# Side-chain swaps in a nanobody against dTTP/UTP pyrophosphatase

The target is dTTP/UTP pyrophosphatase from Bacillota.

Target sequence: MKIILASNSPRRKELLQQVGIDFEVQAANVEEVTDKTKPDEVVVDLSLLKAKAIADKNPGRVVLAADTVVAYDGKILGKPKDEKDAFLMLSRLSGNTHQVYTGVAIVDETGNINTFAECTEVVMYENSPELIKKYIATGEPMDKAGAYGIQGKGAVLVKEIKGDYNNVVGLPLAKVYRSL

Starting nanobody, numbered sequentially along the chain: QVQLQESGGGLVQAGGSLRLSCAASGRTISIYSMGWFRKAPGKEREFVAAILSSSGSTYYADSVKGRFAFSRDNAKNTVYLQMNSLKPEDTAVYYCVAILGRLISVKSPGEYDYWGQGTQVTVSS

Predicted starting complex, target first:
Amino acid sequence: MKIILASNSPRRKELLQQVGIDFEVQAANVEEVTDKTKPDEVVVDLSLLKAKAIADKNPGRVVLAADTVVAYDGKILGKPKDEKDAFLMLSRLSGNTHQVYTGVAIVDETGNINTFAECTEVVMYENSPELIKKYIATGEPMDKAGAYGIQGKGAVLVKEIKGDYNNVVGLPLAKVYRSL
Amino acid sequence: QVQLQESGGGLVQAGGSLRLSCAASGRTISIYSMGWFRKAPGKEREFVAAILSSSGSTYYADSVKGRFAFSRDNAKNTVYLQMNSLKPEDTAVYYCVAILGRLISVKSPGEYDYWGQGTQVTVSS
Repeated sequence: MKIILASNSPRRKELLQQVGIDFEVQAANVEEVTDKTKPDEVVVDLSLLKAKAIADKNPGRVVLAADTVVAYDGKILGKPKDEKDAFLMLSRLSGNTHQVYTGVAIVDETGNINTFAECTEVVMYENSPELIKKYIATGEPMDKAGAYGIQGKGAVLVKEIKGDYNNVVGLPLAKVYRSL
Repeated sequence: QVQLQESGGGLVQAGGSLRLSCAASGRTISIYSMGWFRKAPGKEREFVAAILSSSGSTYYADSVKGRFAFSRDNAKNTVYLQMNSLKPEDTAVYYCVAILGRLISVKSPGEYDYWGQGTQVTVSS
């Protein structure tokens, strides 16, 4: 059964492919803003917004949407605006523990909705300004919450995690698989 | 980068109206999402309203919905908060806020990078 992935994220595509889930992409063209303030509620609300937008256009289809934020010190860090913003984000996370939240929304064939959030704690090494600048120069940070990707070249920034690794990549893959 | 200066505060009787202005300098406001927060003595900063850079969509706290209107004048590089049917509970220092482009959680003060100095609004009973 081919599901609809309501995301253009290359990482989410790769994760679904990894476990053999058959899908097609239809990105929601919606304004990704929420009135929720708690990170777990933020990512669920945004995931649901995207899933509903696509499900409304595709009755009878299974729709999967997700949203990922980095939470640190009372702030939600999305994708960096530019390289200066990426440097500030990574400098703030350097030597500290932060949380990655991914929200998931699944609309089934009958229109029933299942949502959940997954939280993973991430501990970074103290990363020198020079290392951070070198990483930013790769271009890898620019489409990622918190300005880093644990799966790619940003792996060298991370000391350890507590929780689901794939959640940090962009999708709590095992839970998603079991929920489809 | 952007600097924000609020004006238009003051003393007003309950049921009255006031219009707050926030003039921006250094950068054009068209690329910023803008908002208003307020702080009353003994309370945490409270979201009042936001306007998105991308769509012009507006968001309001439930406590002010229907009474306050947020608008943008790009030609004057200024945003406005029209406050009608004012109540004593609206008494606070009002802060104009901004963030460049990306705004995810409109009600979270930590989302906004730029803050004005604030203007006092006092609503007498």

All structures and binding effects here were computed rather than measured.

## 1. Candidate G101S

For G101S, the model expected binding to hold about level. Gly101, in the binder's CDR3, had no steady contact, and serine only grazed the target's Lys81 and Asp85. The added hydroxyl apparently found no useful partner, so the starting sequence remained the working design.

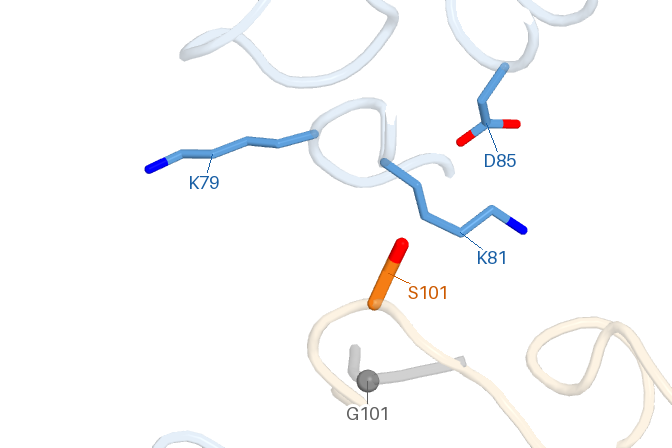
G101S near target Lys79, Lys81 and Asp85, with the old side chain gray, the new one orange and target residues blue. Here and below, any dashes link polar atoms that lie close in one sampled model; some don't hold up in repeat predictions, and the text doesn't count them.

## 2. Candidate L52F and S55R

Binding was evaluated for L52F with S55R, which sharply hurt predicted binding. In CDR2, Leu52 had rested against the target's Glu31 and Val33, while Ser55 hydrogen-bonded to Glu31. The variant could not be placed reliably and was discarded. Arginine can pair with glutamate, but either larger side chain may have crowded this patch.

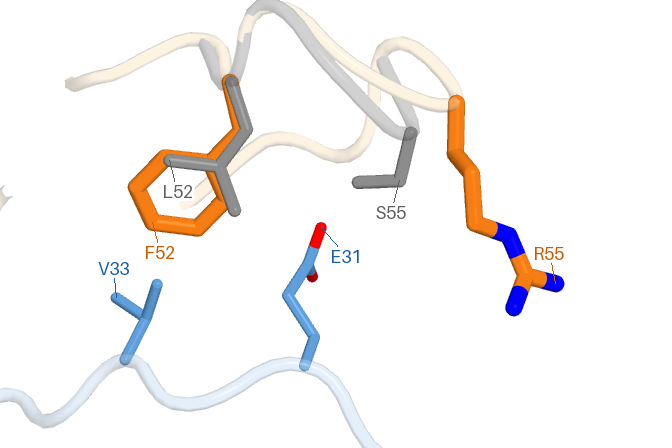
L52F and S55R laid onto the earlier pose, beside target Glu31 and Val33.

## 3. Candidate S57R and L103F

Following S57R and L103F, the modelled complex was less stable. Ser57 in CDR2 had hydrogen-bonded to the target's Glu31, and Leu103 in CDR3 had brushed its Glu32 and Val33. Both swaps added bulk, but with no dependable pose, neither could be singled out. Both were dropped.

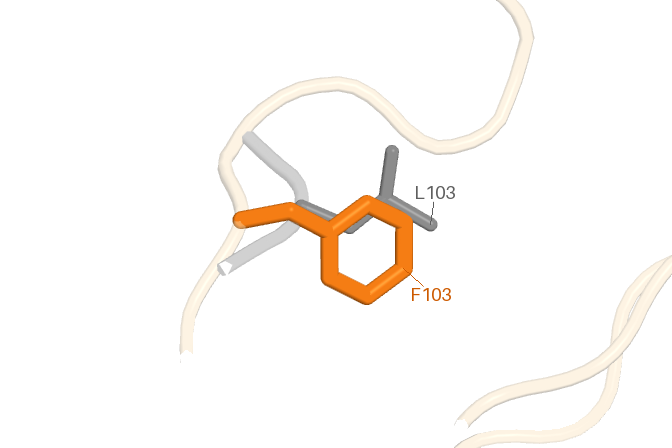
L103F, with no target residue close enough to be drawn.

## 4. Candidate E111Q

The E111Q variant was a keeper, predicted to bind better. Glu111 in CDR3 had hardly reached the target's Ile76, whereas glutamine hydrogen-bonded to that residue's backbone. An amide can donate a hydrogen bond where a charged carboxylate cannot, which may explain the gain. The binder's Arg102 also formed a salt bridge with target Glu32. This became the working design.

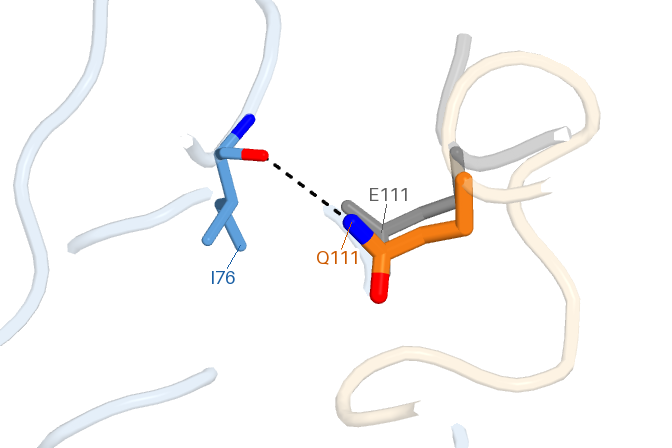
E111Q beside target Ile76.

## 5. Candidate R102V

For R102V, the model expected binding to fall steeply. Arg102 in CDR3 had been paired with the target's Glu32, and the valine variant had no reliable pose. Short and uncharged, valine probably lacked the reach and polarity this site needed. Arginine stayed.

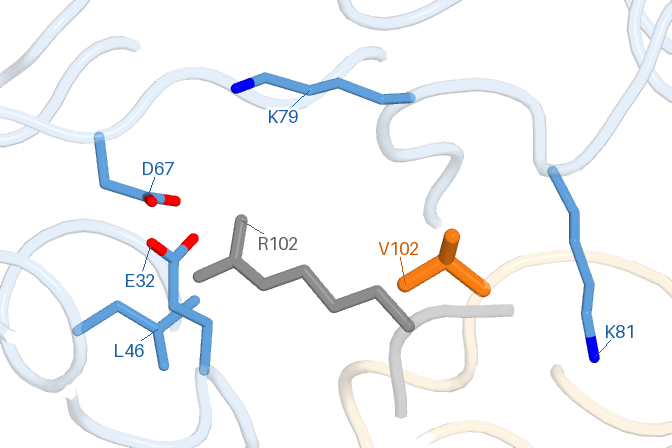
R102V among target Glu32, Leu46, Asp67, Lys79 and Lys81.

## 6. Candidate S105T

Binding was evaluated for S105T, which greatly weakened the predicted interaction. Ser105 in CDR3 had hydrogen-bonded to the backbone of target Lys36; threonine instead pressed against target Val42. Although threonine retains a hydroxyl, its extra methyl may have forced that group out of position. Serine was kept.

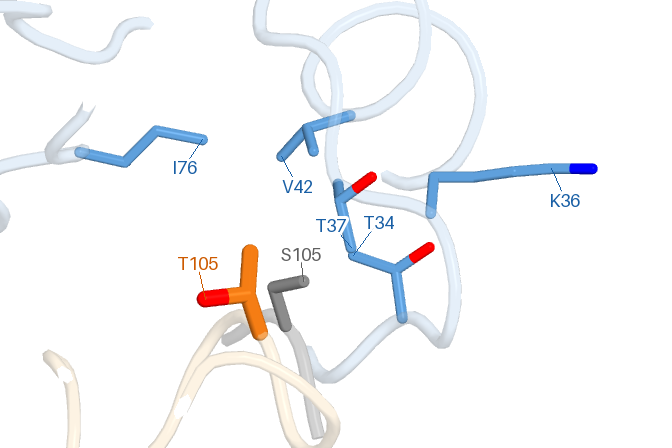
S105T near target Thr34, Lys36, Thr37, Val42 and Ile76.

## 7. Candidate S57N and I104T

Following S57N and I104T, the computed complex was far less stable, and both swaps were set aside. Ser57 had bonded to target Glu31, and the backbone of Ile104 in CDR3 to that of target Thr34. No trustworthy pose emerged. Threonine could make the same backbone bond, so lost hydrophobic bulk is one possible cause, and a poorly fitting asparagine another.

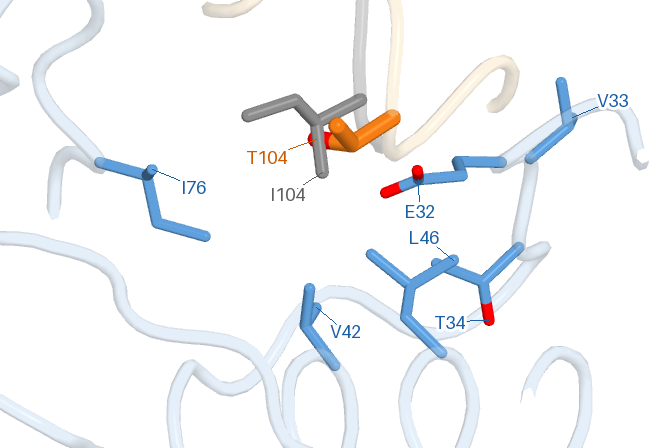
I104T near target Val33, Thr34, Val42, Leu46 and Ile76.

## 8. Candidate L52K and S105T

The L52K and S105T variant was one to drop, with far worse predicted binding. Leu52 had lain against target Glu31 and Val33, and Ser105 had bonded to the Lys36 backbone; now the binder's placement was uncertain. Because S105T had already been costly alone, this revealed little about lysine at position 52.

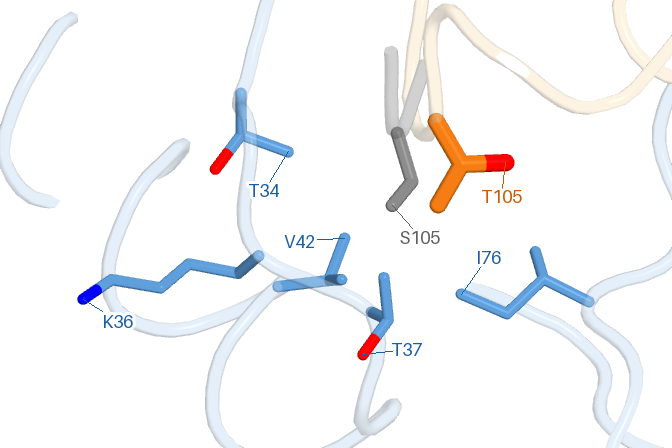
S105T near target Thr34, Lys36 and Val42.

## 9. Candidate Y32F and L100N

For Y32F with L100N, the model expected binding to rise, and both entered the working design. Binder position 32, in CDR1, had no steady contact before or after losing its hydroxyl. In CDR3, Leu100 had packed against target Lys81, which the smaller, polar asparagine only skimmed. These contacts did not explain the gain.

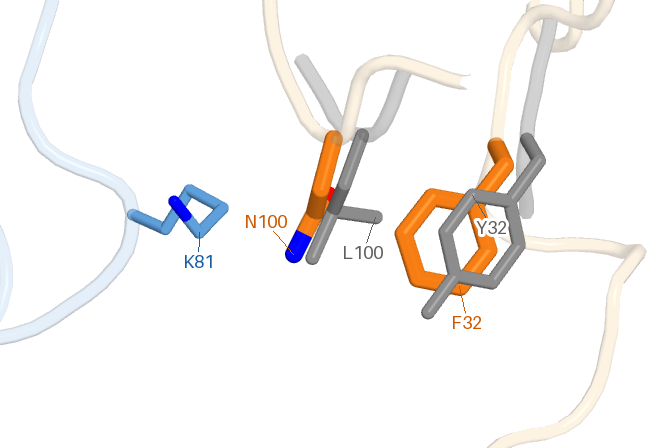
L100N and Y32F near target Lys81.

## 10. Candidate N100L and Q111W

Binding was evaluated for N100L with Q111W, which did heavy damage in the prediction and left no credible pose. The swaps removed Asn100's light touch on target Lys81 and the amide through which Gln111 bonded to the Ile76 backbone. Leucine had been compatible with a pose earlier, making bulky tryptophan the likelier cause, though it was not tested alone. Neither was kept.

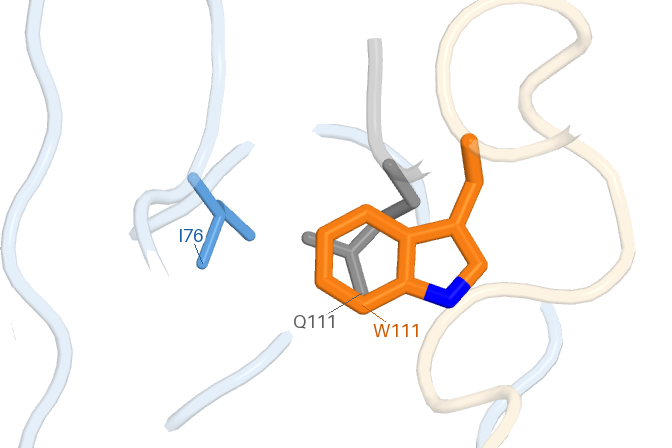
Q111W beside target Ile76.

## 11. Candidate S57A

Following S57A, the predicted complex was about equally stable. Alanine gave up Ser57's hydrogen bond and made only faint contact with target Glu31. The binder's Tyr59, which by then also bonded to Glu31, lost that link too. These bonds therefore seemed dispensable, perhaps because water competes for such polar groups. The working design kept serine.

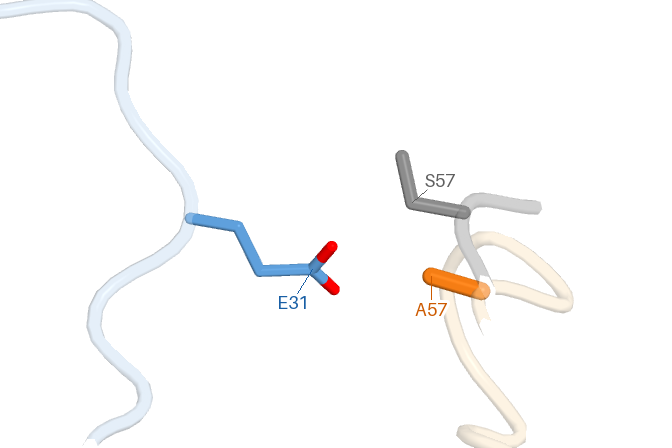
S57A beside target Glu31.

## 12. Candidate Y59Q and V106T

The Y59Q and V106T variant was rejected, as it was predicted to bind much worse. Tyr59 in CDR2 had bonded to target Glu31 and covered Val33, while Val106 in CDR3 paired backbones with target Thr34. The new pose was unresolved. Both swaps traded nonpolar surface for polar groups, so lost packing at either site was a plausible cause.

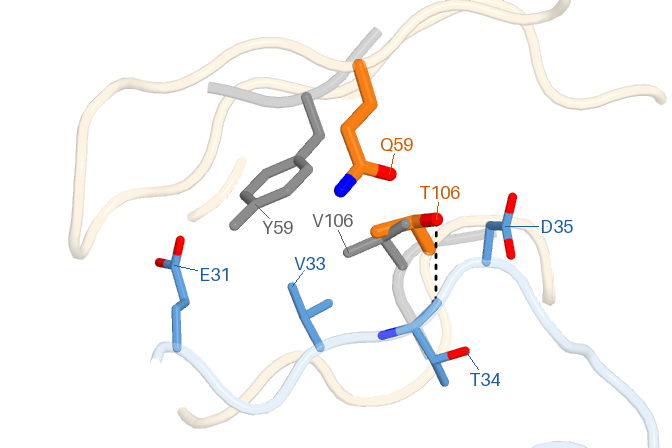
V106T and Y59Q near target Glu31, Val33, Thr34 and Asp35.

## 13. Candidate S33D

For S33D, the model expected binding to strengthen. The binder's Ser33, in CDR1, had no lasting contact, but aspartate formed a salt bridge with target Lys81. In addition, Arg102 settled against Lys81, Ile104 packed against target Ile76, and Gln111 gained a backbone hydrogen bond to target Lys75. The charge pair may have helped seat CDR3, and the swap joined the working design.

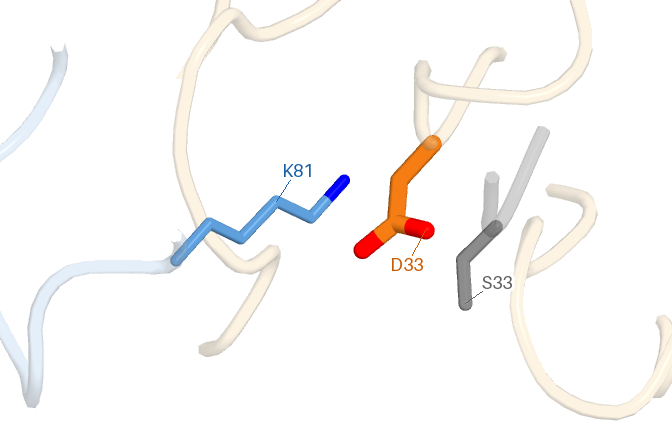
S33D beside target Lys81.

## 14. Candidate F32Y

Binding was evaluated for F32Y, which neither helped nor hurt appreciably in the prediction. Either ring at binder position 32 just grazed target Lys81, although Val106 lost its packing against target Asp35. The hydroxyl seemed unimportant, hinting that L100N had supplied the gain in candidate 9, albeit in a different background. Phenylalanine stayed.

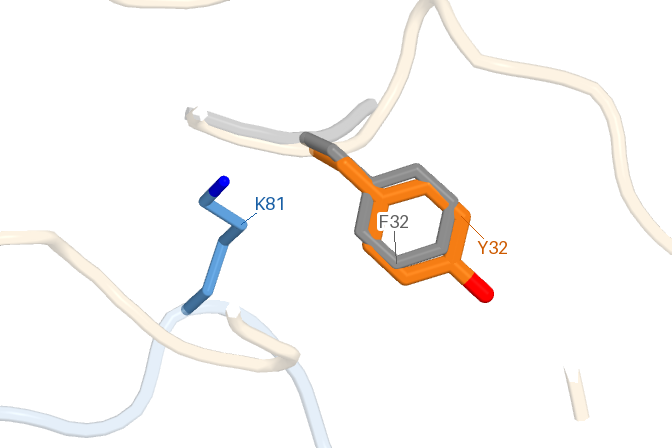
F32Y near target Lys81.

## 15. Candidate D33L and G110H

Following D33L and G110H, the modelled complex was much less stable, and the pose shifted. Leucine lay against target Val33 instead of bridging to Lys81. Gly110 in CDR3 had brushed target Gly74 and Lys75, but histidine found no steady contact.

The binder's Ser53 and Ser54 gained hydrogen bonds to target Glu31, while Ser55 lost its own and binder Ile31 lost its backbone bond to Lys81. Either the missing charge or the bulk at position 110 could have moved the binder. Both swaps were discarded.

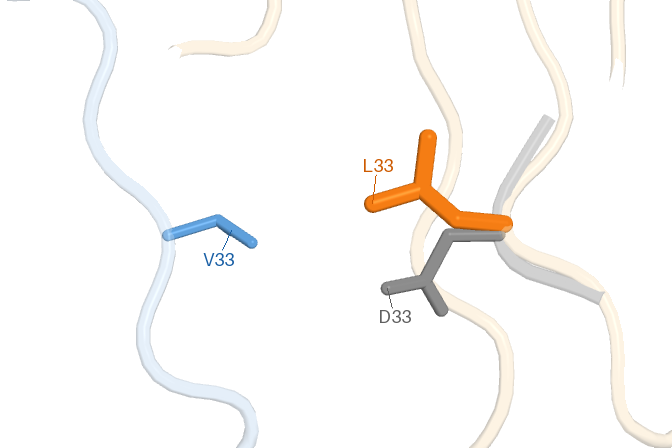
D33L near target Val33, with the old binder laid onto the new pose.

## 16. Candidate S105N

The S105N variant was dropped for far weaker predicted binding. Ser105's hydrogen bond to the target's Lys36 backbone gave way to an uncertain pose. Asparagine, like threonine, is polar but larger than serine, suggesting a site with little spare room.

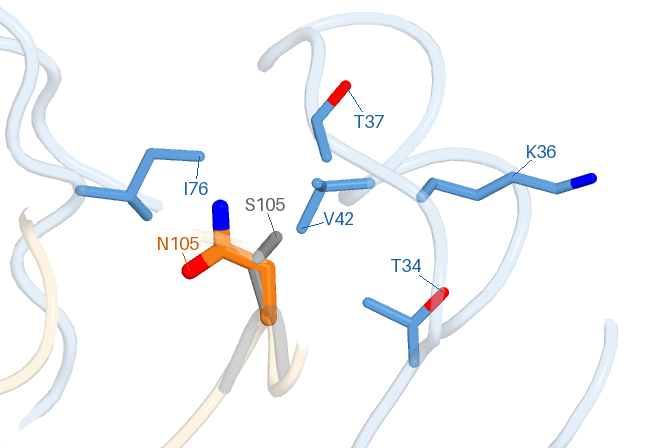
S105N near target Thr34, Lys36, Thr37, Val42 and Ile76.

## The final design

The best design was candidate 13, carrying Y32F, S33D, L100N and E111Q. It had a confidently modelled interface and was predicted to bind far better than the starting nanobody.

Final sequence: QVQLQESGGGLVQAGGSLRLSCAASGRTISIFDMGWFRKAPGKEREFVAAILSSSGSTYYADSVKGRFAFSRDNAKNTVYLQMNSLKPEDTAVYYCVAINGRLISVKSPGQYDYWGQGTQVTVSS

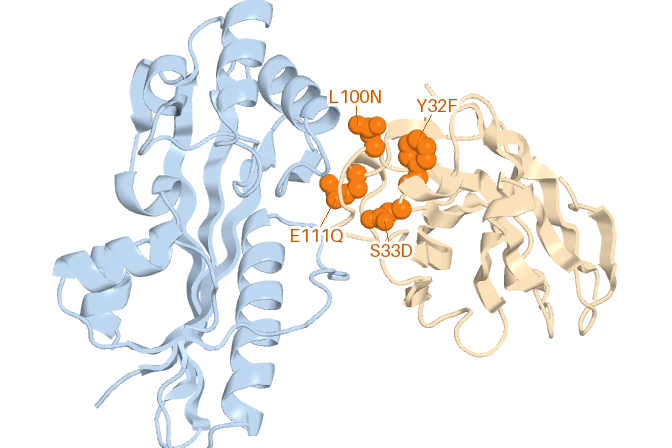
The final complex, with the target pale blue, the binder pale orange and the changed side chains as orange spheres.

## What the predictions favor

The predictions favored a CDR3 lying along the target's Thr34 to Thr37 loop. Binder Ile104 and Val106 paired backbones with Thr34 and packed against Ile76 and Asp35, respectively, while Lys107 formed a salt bridge with Asp35. Position 105 called for serine, small enough to fit while bonding to the Lys36 backbone.

Around target Lys81, the preferred binder residues were an acidic Asp33 and a long Arg102, with Asn100 nearby against target Leu88. Along the target's Lys75 and Ile76, a neutral amide at binder position 111 served better than glutamate, and binder Asp113 paired with Lys75. In CDR2, Leu52 and Tyr59 covered target Val33, and Ser55 bonded to target Glu31. Positions 32, 57 and 101 tolerated small changes.

The clearest swaps to avoid were valine at 102 and threonine or asparagine at 105. Larger CDR2 side chains, bulk at 103, 110 or 111, and polar replacements at 59, 104 or 106 also accompanied weaker predicted binding, but were tested only in pairs.